# Reading a nanobody interface, one side chain at a time

An arginine projects from a strand of 5-carboxymethyl-2-hydroxymuconate isomerase, from Bacteroidota, into a site that also holds other basic side chains and a small nonpolar patch of proline and leucine. This is the surface our binder, a nanobody, faces.

Target sequence: MPHITLECSNNIEADFKAIFQTLADELVATGHIPRLGVKCRAVPSSDHFIIDGNPDYKMVNLLIRLREGRSLEVRKELSEIGMKVLQKYFEKEINAKEIILSTEIKELIVGLDLTKNAVR

Starting nanobody: QVQLVESGGGLVQAGGSLRLSCAASGRTDETFGMAWFRRAPGKEREFVAAIDFDTGRLYYTDSVKGRFTISRDHAKNTVSLQMNSLRPEDTAVYYCAAGFSEFLNDEKFDSWGQGTRVTVSA

Backbone model:
Amino acid sequence: MPHITLECSNNIEADFKAIFQTLADELVATGHIPRLGVKCRAVPSSDHFIIDGNPDYKMVNLLIRLREGRSLEVRKELSEIGMKVLQKYFEKEINAKEIILSTEIKELIVGLDLTKNAVR
Amino acid sequence: QVQLVESGGGLVQAGGSLRLSCAASGRTDETFGMAWFRRAPGKEREFVAAIDFDTGRLYYTDSVKGRFTISRDHAKNTVSLQMNSLRPEDTAVYYCAAGFSEFLNDEKFDSWGQGTRVTVSA
């Protein structure tokens, strides 16, 4: 496990495969995320409203859902890695003052997440 | 694929200590956890200890709780078993194993080391 989800406004243009590869590599390198459990997806919103509704405004939220058991310090490290990767890939939008980036970690309760990993 | 090599076995007096190491190579970032098993003469292989890499949780069989400590050195791709207060009944070949399934509790471990022999003399 984890599930790695980029929830974004539908006006985001990005190389999601590159973002996911970088996220996976950096998260796995901490030793707190097993690579065979990494699952990434991007979910564009049908509609969005940011601040005053200016159509040039964009958002990207990184949601990392993982099993409980990691310390708060470990979860902070993973969240900070996520933010660093987002800032790297959305530097142009940051410089244009048109984007809100966020990250969050959500723990899955032991016994309530079931996964059949039949890949490999 | 993951290759596992155990070391640190030997002969020790009852009450003594030994530290086993398991060095992992290959696709070490693809495992969900690592465990130690042991096989005593004339017995089936039994679970000793495990570390779940997905949660950081540690598991021990009852007979070794408080005496054995499993630990991981992520940077060196090693898992160790510190065995204290050893007893003659701890005599066995100790095997390192790695799991590639997300649930280690009902799992086949897919990679195994060759084993390292521990003998505890009275």
């Amino acid at each position: 496990m984890p599930h790695i989800t980029l929830e974004c406004s539908n006006n985001i243009e990005a190389d999601f495969k590159a973002i996911f590869q970088t996220l996976a590599d950096e998260l796995v390198a901490t030793g707190h995320i097993p690579r065979l459990g990494v699952k990434c997806r991007a979910v564009p919103s049908s509609d969005h409203f940011i601040i005053d509704g200016n159509p040039d405004y964009k958002m990207v939220n990184l949601l990392i859902r993982l099993r409980e058991g990691r310390s708060l310090e470990v979860r902070k490290e993973l969240s900070e890695i996520g933010m660093k990767v987002l800032q790297k890939y959305f530097e142009k939008e940051i410089n244009a003052k048109e984007i809100i980036l966020s990250t969050e970690i959500k723990e899955l309760i032991v016994g309530l997440d079931l996964t059949k990993n039949a890949v490999r | 694929q993951v290759q596992l090599v155990e070391s640190g076995g030997g002969l020790v007096q009852a009450g003594g200590s030994l530290r086993l190491s398991c060095a992992a190579s290959g696709r070490t970032d693809e495992t969900f956890g690592m465990a130690w098993f042991r096989r005593a003469p004339g017995k089936e292989r039994e679970f000793v200890a495990a570390i779940d890499f997905d949660t950081g949780r540690l598991y021990y069989t009852d007979s070794v709780k408080g005496r054995f400590t499993i630990s991981r050195d992520h940077a060196k791709n090693t898992v160790s078993l510190q065995m204290n207060s050893l007893r003659p009944e701890d005599t066995a070949v100790y095997y390192c194993a790695a799991g590639f399934s997300e649930f280690l509790n009902d799992e086949k471990f897919d990679s195994w080391g060759q084993g390292t022999r521990v003998t505890v003399s009275a």

All structures and outcomes here come from computation, and none has been measured in the laboratory. Residues are numbered sequentially along each chain, not by an antibody scheme. Each variant makes one change to the running best and is compared with it.

## CDR2 and the target's R67 to R70 stretch

What happens when T55G removes a side chain from the binder's CDR2? The modelled interface improves. Threonine only grazes the target from R67 to R70, whereas glycine forms a backbone-to-backbone hydrogen bond with R70. Binder D54 gives up its own backbone bond to R70, and binder R57 gains a hydrogen bond to the backbone of target E68. Glycine's flexibility probably lets the loop settle differently. T55G is carried forward.

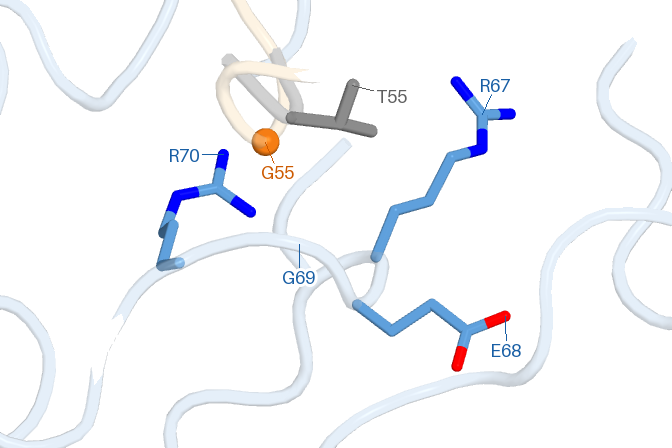
T55G beside target R67, E68, G69 and R70, with the old side chain in gray, the new residue in orange and target residues in blue. Throughout, dashed lines are the polar contacts of just the one model drawn; only those that persist from model to model count as bonds in the text.

How does histidine fare in place of arginine, in R57H? Predicted affinity falls sharply, and arginine stays. Both residues bond to the backbone of target E68 and lie against V110, so their own contacts explain little. Elsewhere, among other shifts, binder G55 loses its bond to target R70, which suggests that the loop sits less well.

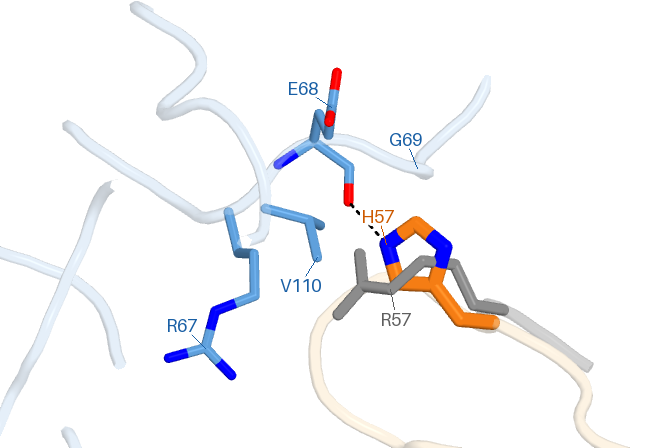
R57H with target R67, E68, G69 and V110.

What does an aromatic ring do in this loop, in D54F? It is predicted to be severely damaging. The binder's aspartate forms salt bridges with target R67 and R70, bonds to the backbone of M1 and touches P34. With phenylalanine, the nanobody cannot be placed reliably. A bulky, uncharged ring presumably suits the arginines poorly, and D54 remains.

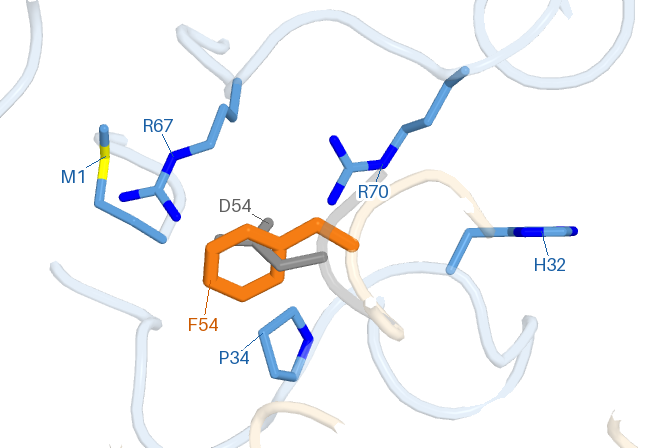
D54F among target M1, H32, P34, R67 and R70.

## CDR1 and CDR3 around target L36 and R67

Does adding a hydroxyl to CDR3, through F100Y, matter? The change is predicted to be tolerated, with about the same standing as before. Phenylalanine rests on target L36, while tyrosine finds no steady partner, so that contact may contribute little. The running best keeps F100.

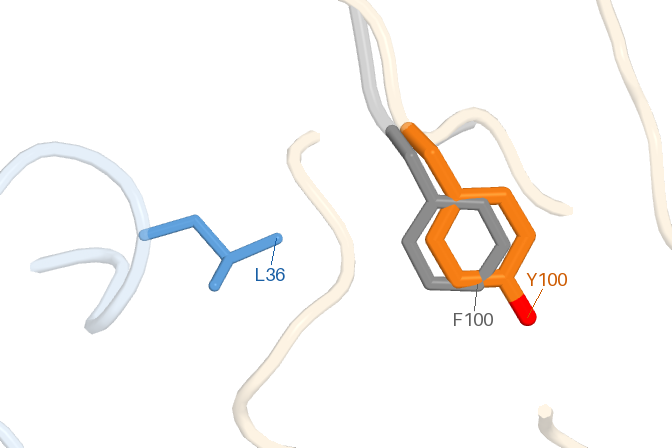
F100Y next to target L36.

What if T31D adds an acid to CDR1? The modelled interface deteriorates badly, and the change is dropped. Threonine merely brushes target P34, yet the aspartate variant has no dependable pose, so direct contacts offer little explanation. A further charge beside binder D29 and E30 might disturb the loop.

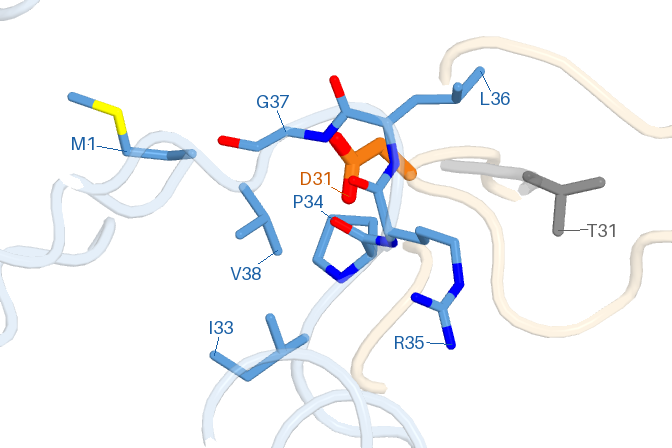
T31D laid onto the earlier design's pose, with target M1 and I33 through V38.

How does the neutral amide of E102Q compare with the acid in CDR3? Predicted affinity falls steeply. The binder's glutamate pairs with target R67 and leans on T115, while glutamine leaves the complex without a trustworthy arrangement. Since the side chains are nearly the same shape, the missing charge is the likely cause.

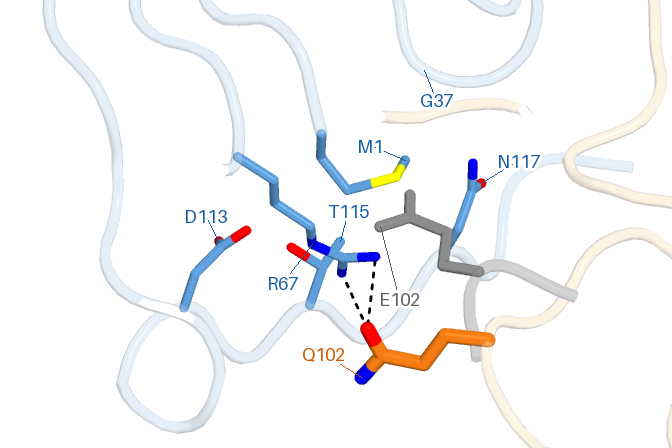
E102Q with target M1, G37, R67, D113, T115 and N117.

And what follows from reversing that charge, with E102R? This too is predicted to be highly damaging. No reliable placement emerges, plausibly because arginine brings a positive charge toward target R67, where glutamate supplies a salt bridge. E102 stays.

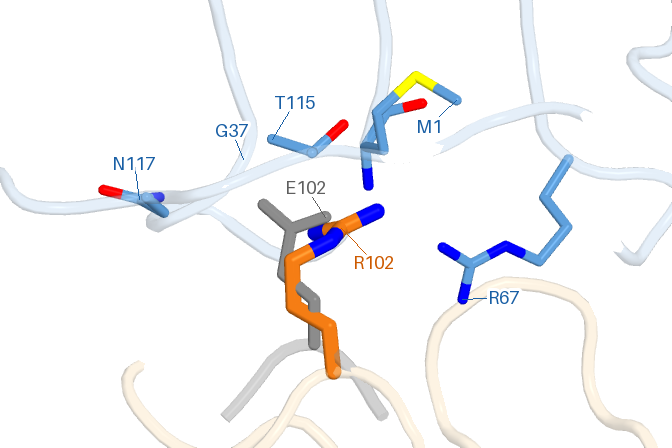
E102R with target M1, G37, R67, T115 and N117.

Back in CDR1, what comes of swapping a hydroxyl for a methyl group, in T31V? The modelled interface deteriorates, though less than with aspartate. Valine skims target P34 just as threonine does, but binder R57 and H74 lose their hydrogen bonds to the backbones of target E68 and A29. Threonine may help position the binder indirectly, and it is retained.

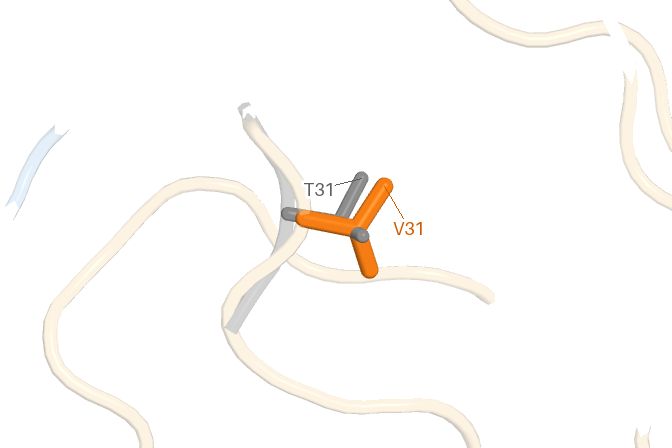
T31V, with no target residue near enough to be drawn.

What is the effect of lysine at the next position, in F32K? A large fall in predicted affinity follows. The binder's phenylalanine covers target P34, L36 and G37, and the lysine variant cannot be positioned with confidence. This nonpolar patch probably offers a charged group little in exchange for the water it must shed, so F32 stays.

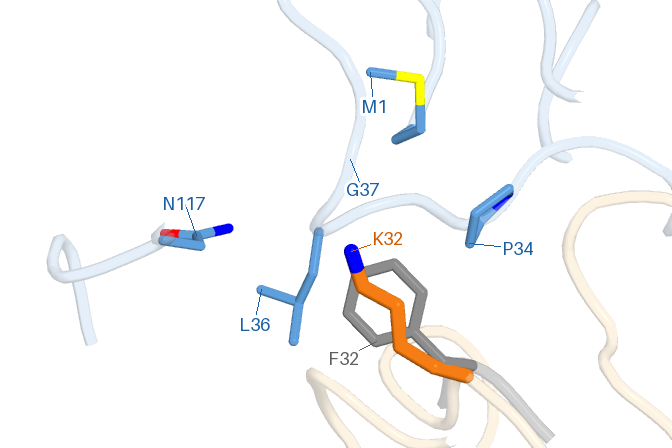
F32K facing target M1, P34, L36, G37 and N117.

How does a short nonpolar side chain fare in E30V? It is predicted to be very damaging and is set aside. The binder's glutamate lies along target R35 and L36 and forms a salt bridge with R120. Valine has neither the reach nor the charge, which may be why its variant finds no convincing pose.

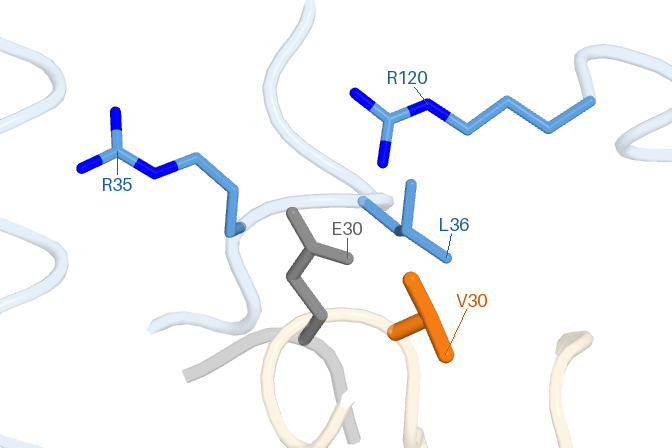
E30V near target R35, L36 and R120.

What happens when G99S gives a CDR3 glycine a small side chain? Predicted affinity rises, and G99S joins T55G in the running best. Neither glycine nor serine touches the target steadily, so contacts do not explain the gain. Serine might restrain the loop in a useful shape.

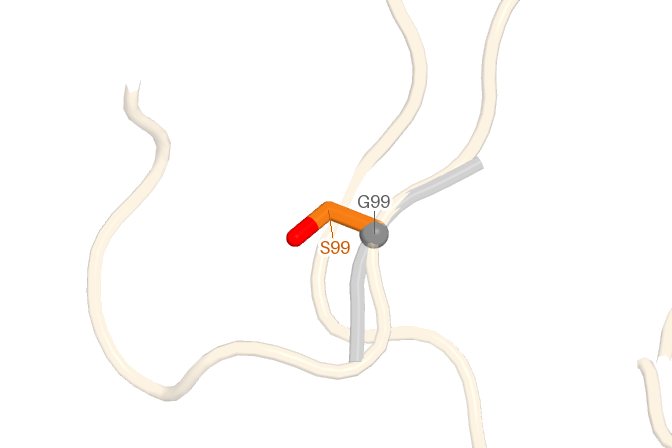
G99S, with no target residue close enough to appear.

Does the length of an acid matter, as in E30D? The modelled interface deteriorates greatly, so glutamate stays. Aspartate keeps the salt bridge to target R120 but loses the contact with L36. Binder D29 also leaves target V28, and binder E102 loses its bond to the backbone of target M1. Charge alone appears insufficient here.

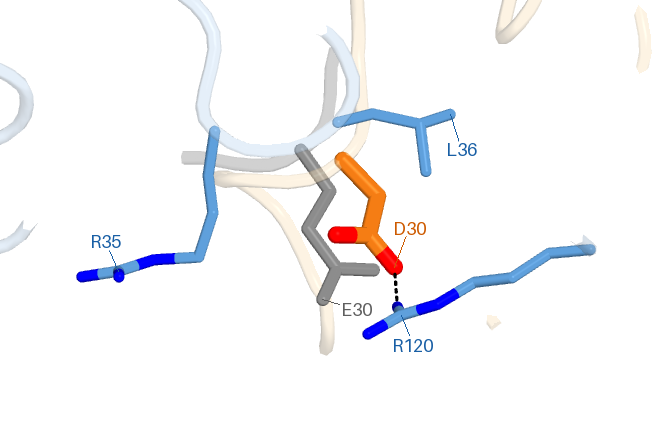
E30D near target R35, L36 and R120.

What about a polar aromatic in CDR3, through E102Y? Predicted affinity falls a long way, and the running best is unchanged. Glutamate engages target R67, T115 and the backbone of M1, whereas tyrosine yields no credible placement. Together with glutamine and arginine, this points to a need for negative charge.

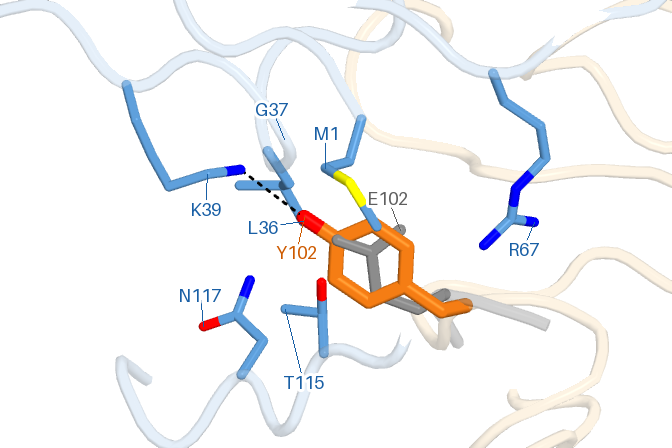
E102Y among target M1, L36, G37, K39, R67, T115 and N117.

How does a large nonpolar side chain behave in CDR1, in E30F? The change is predicted to be strongly damaging and is not kept. Phenylalanine touches target L36 and R120 but cannot form the salt bridge, and a new one between binder R57 and target E68 does not compensate. Taken with valine and aspartate, this suggests that the position needs both length and charge.

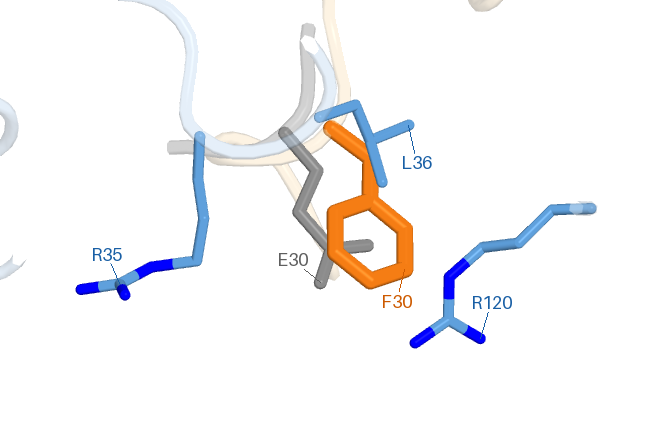
E30F near target R35, L36 and R120.

## The flanks at target K116 and V28

What results from trading a CDR3 ring for an acid, in F103E? It is predicted to be advantageous and is carried forward. Phenylalanine sits against target R67. Glutamate instead lies along target K116, forms a salt bridge with it and bonds to the backbone of N117. Binder L104 now covers R67, while binder E102 moves its salt bridge from target R67 to K39. The loop seems to gain polar partners while a neighbour takes over the ring's role.

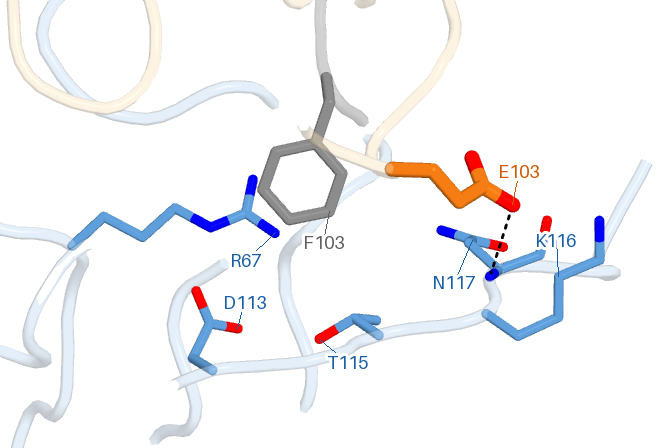
F103E with target R67, D113, T115, K116 and N117.

And from trading a CDR1 acid for a ring, in D29Y? Predicted affinity falls, so aspartate remains. Tyrosine preserves the contact with target V28 and the backbone hydrogen bond with R35, but loses the salt bridge and side-chain packing with that arginine. Binder H74 also loses its bond to the backbone of target A29. The lost charge pair is a plausible cause.

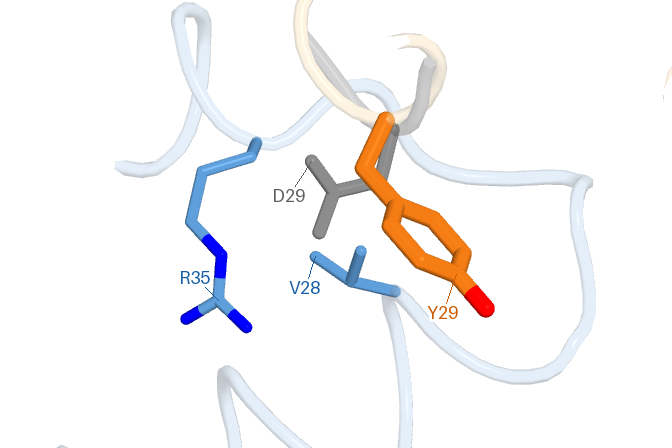
D29Y beside target V28 and R35.

## The interface as a whole

The best design overall is T55G/G99S/F103E. Its interface is confidently modelled, and its predicted affinity is far above that of the start.

Final nanobody: QVQLVESGGGLVQAGGSLRLSCAASGRTDETFGMAWFRRAPGKEREFVAAIDFDGGRLYYTDSVKGRFTISRDHAKNTVSLQMNSLRPEDTAVYYCAASFSEELNDEKFDSWGQGTRVTVSA

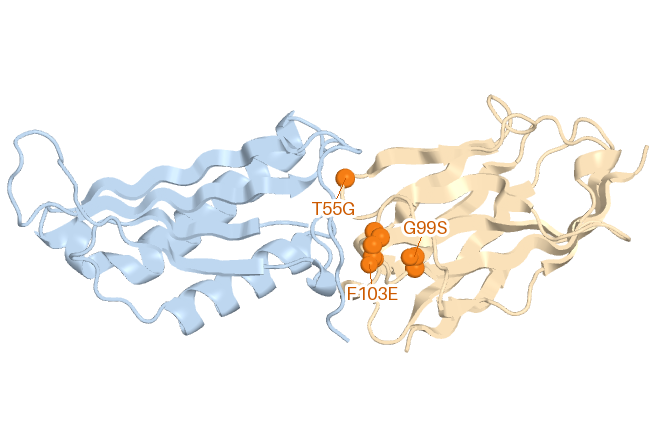
The final complex, with the target in pale blue, the binder in pale orange and the side chains that differ from the start as orange spheres.

The predictions favor a binder whose acids each meet a basic partner on the target: D29 with R35, E30 with R120, D54 with R67 and R70, E102 with K39 or R67, and E103 with K116. At binder position 30 they favor glutamate specifically, which also reaches target L36. The nonpolar patch at target P34, L36 and G37 suits the ring of binder F32.

Around these contacts, the predictions favor glycine at binder position 55 for a backbone bond, arginine at 57, threonine at 31 and serine at 99, while position 100 accepts phenylalanine or tyrosine. They argue against neutralizing or reversing the paired acids, putting lysine on the nonpolar patch, or adding an acid at position 31 simply because the site is basic.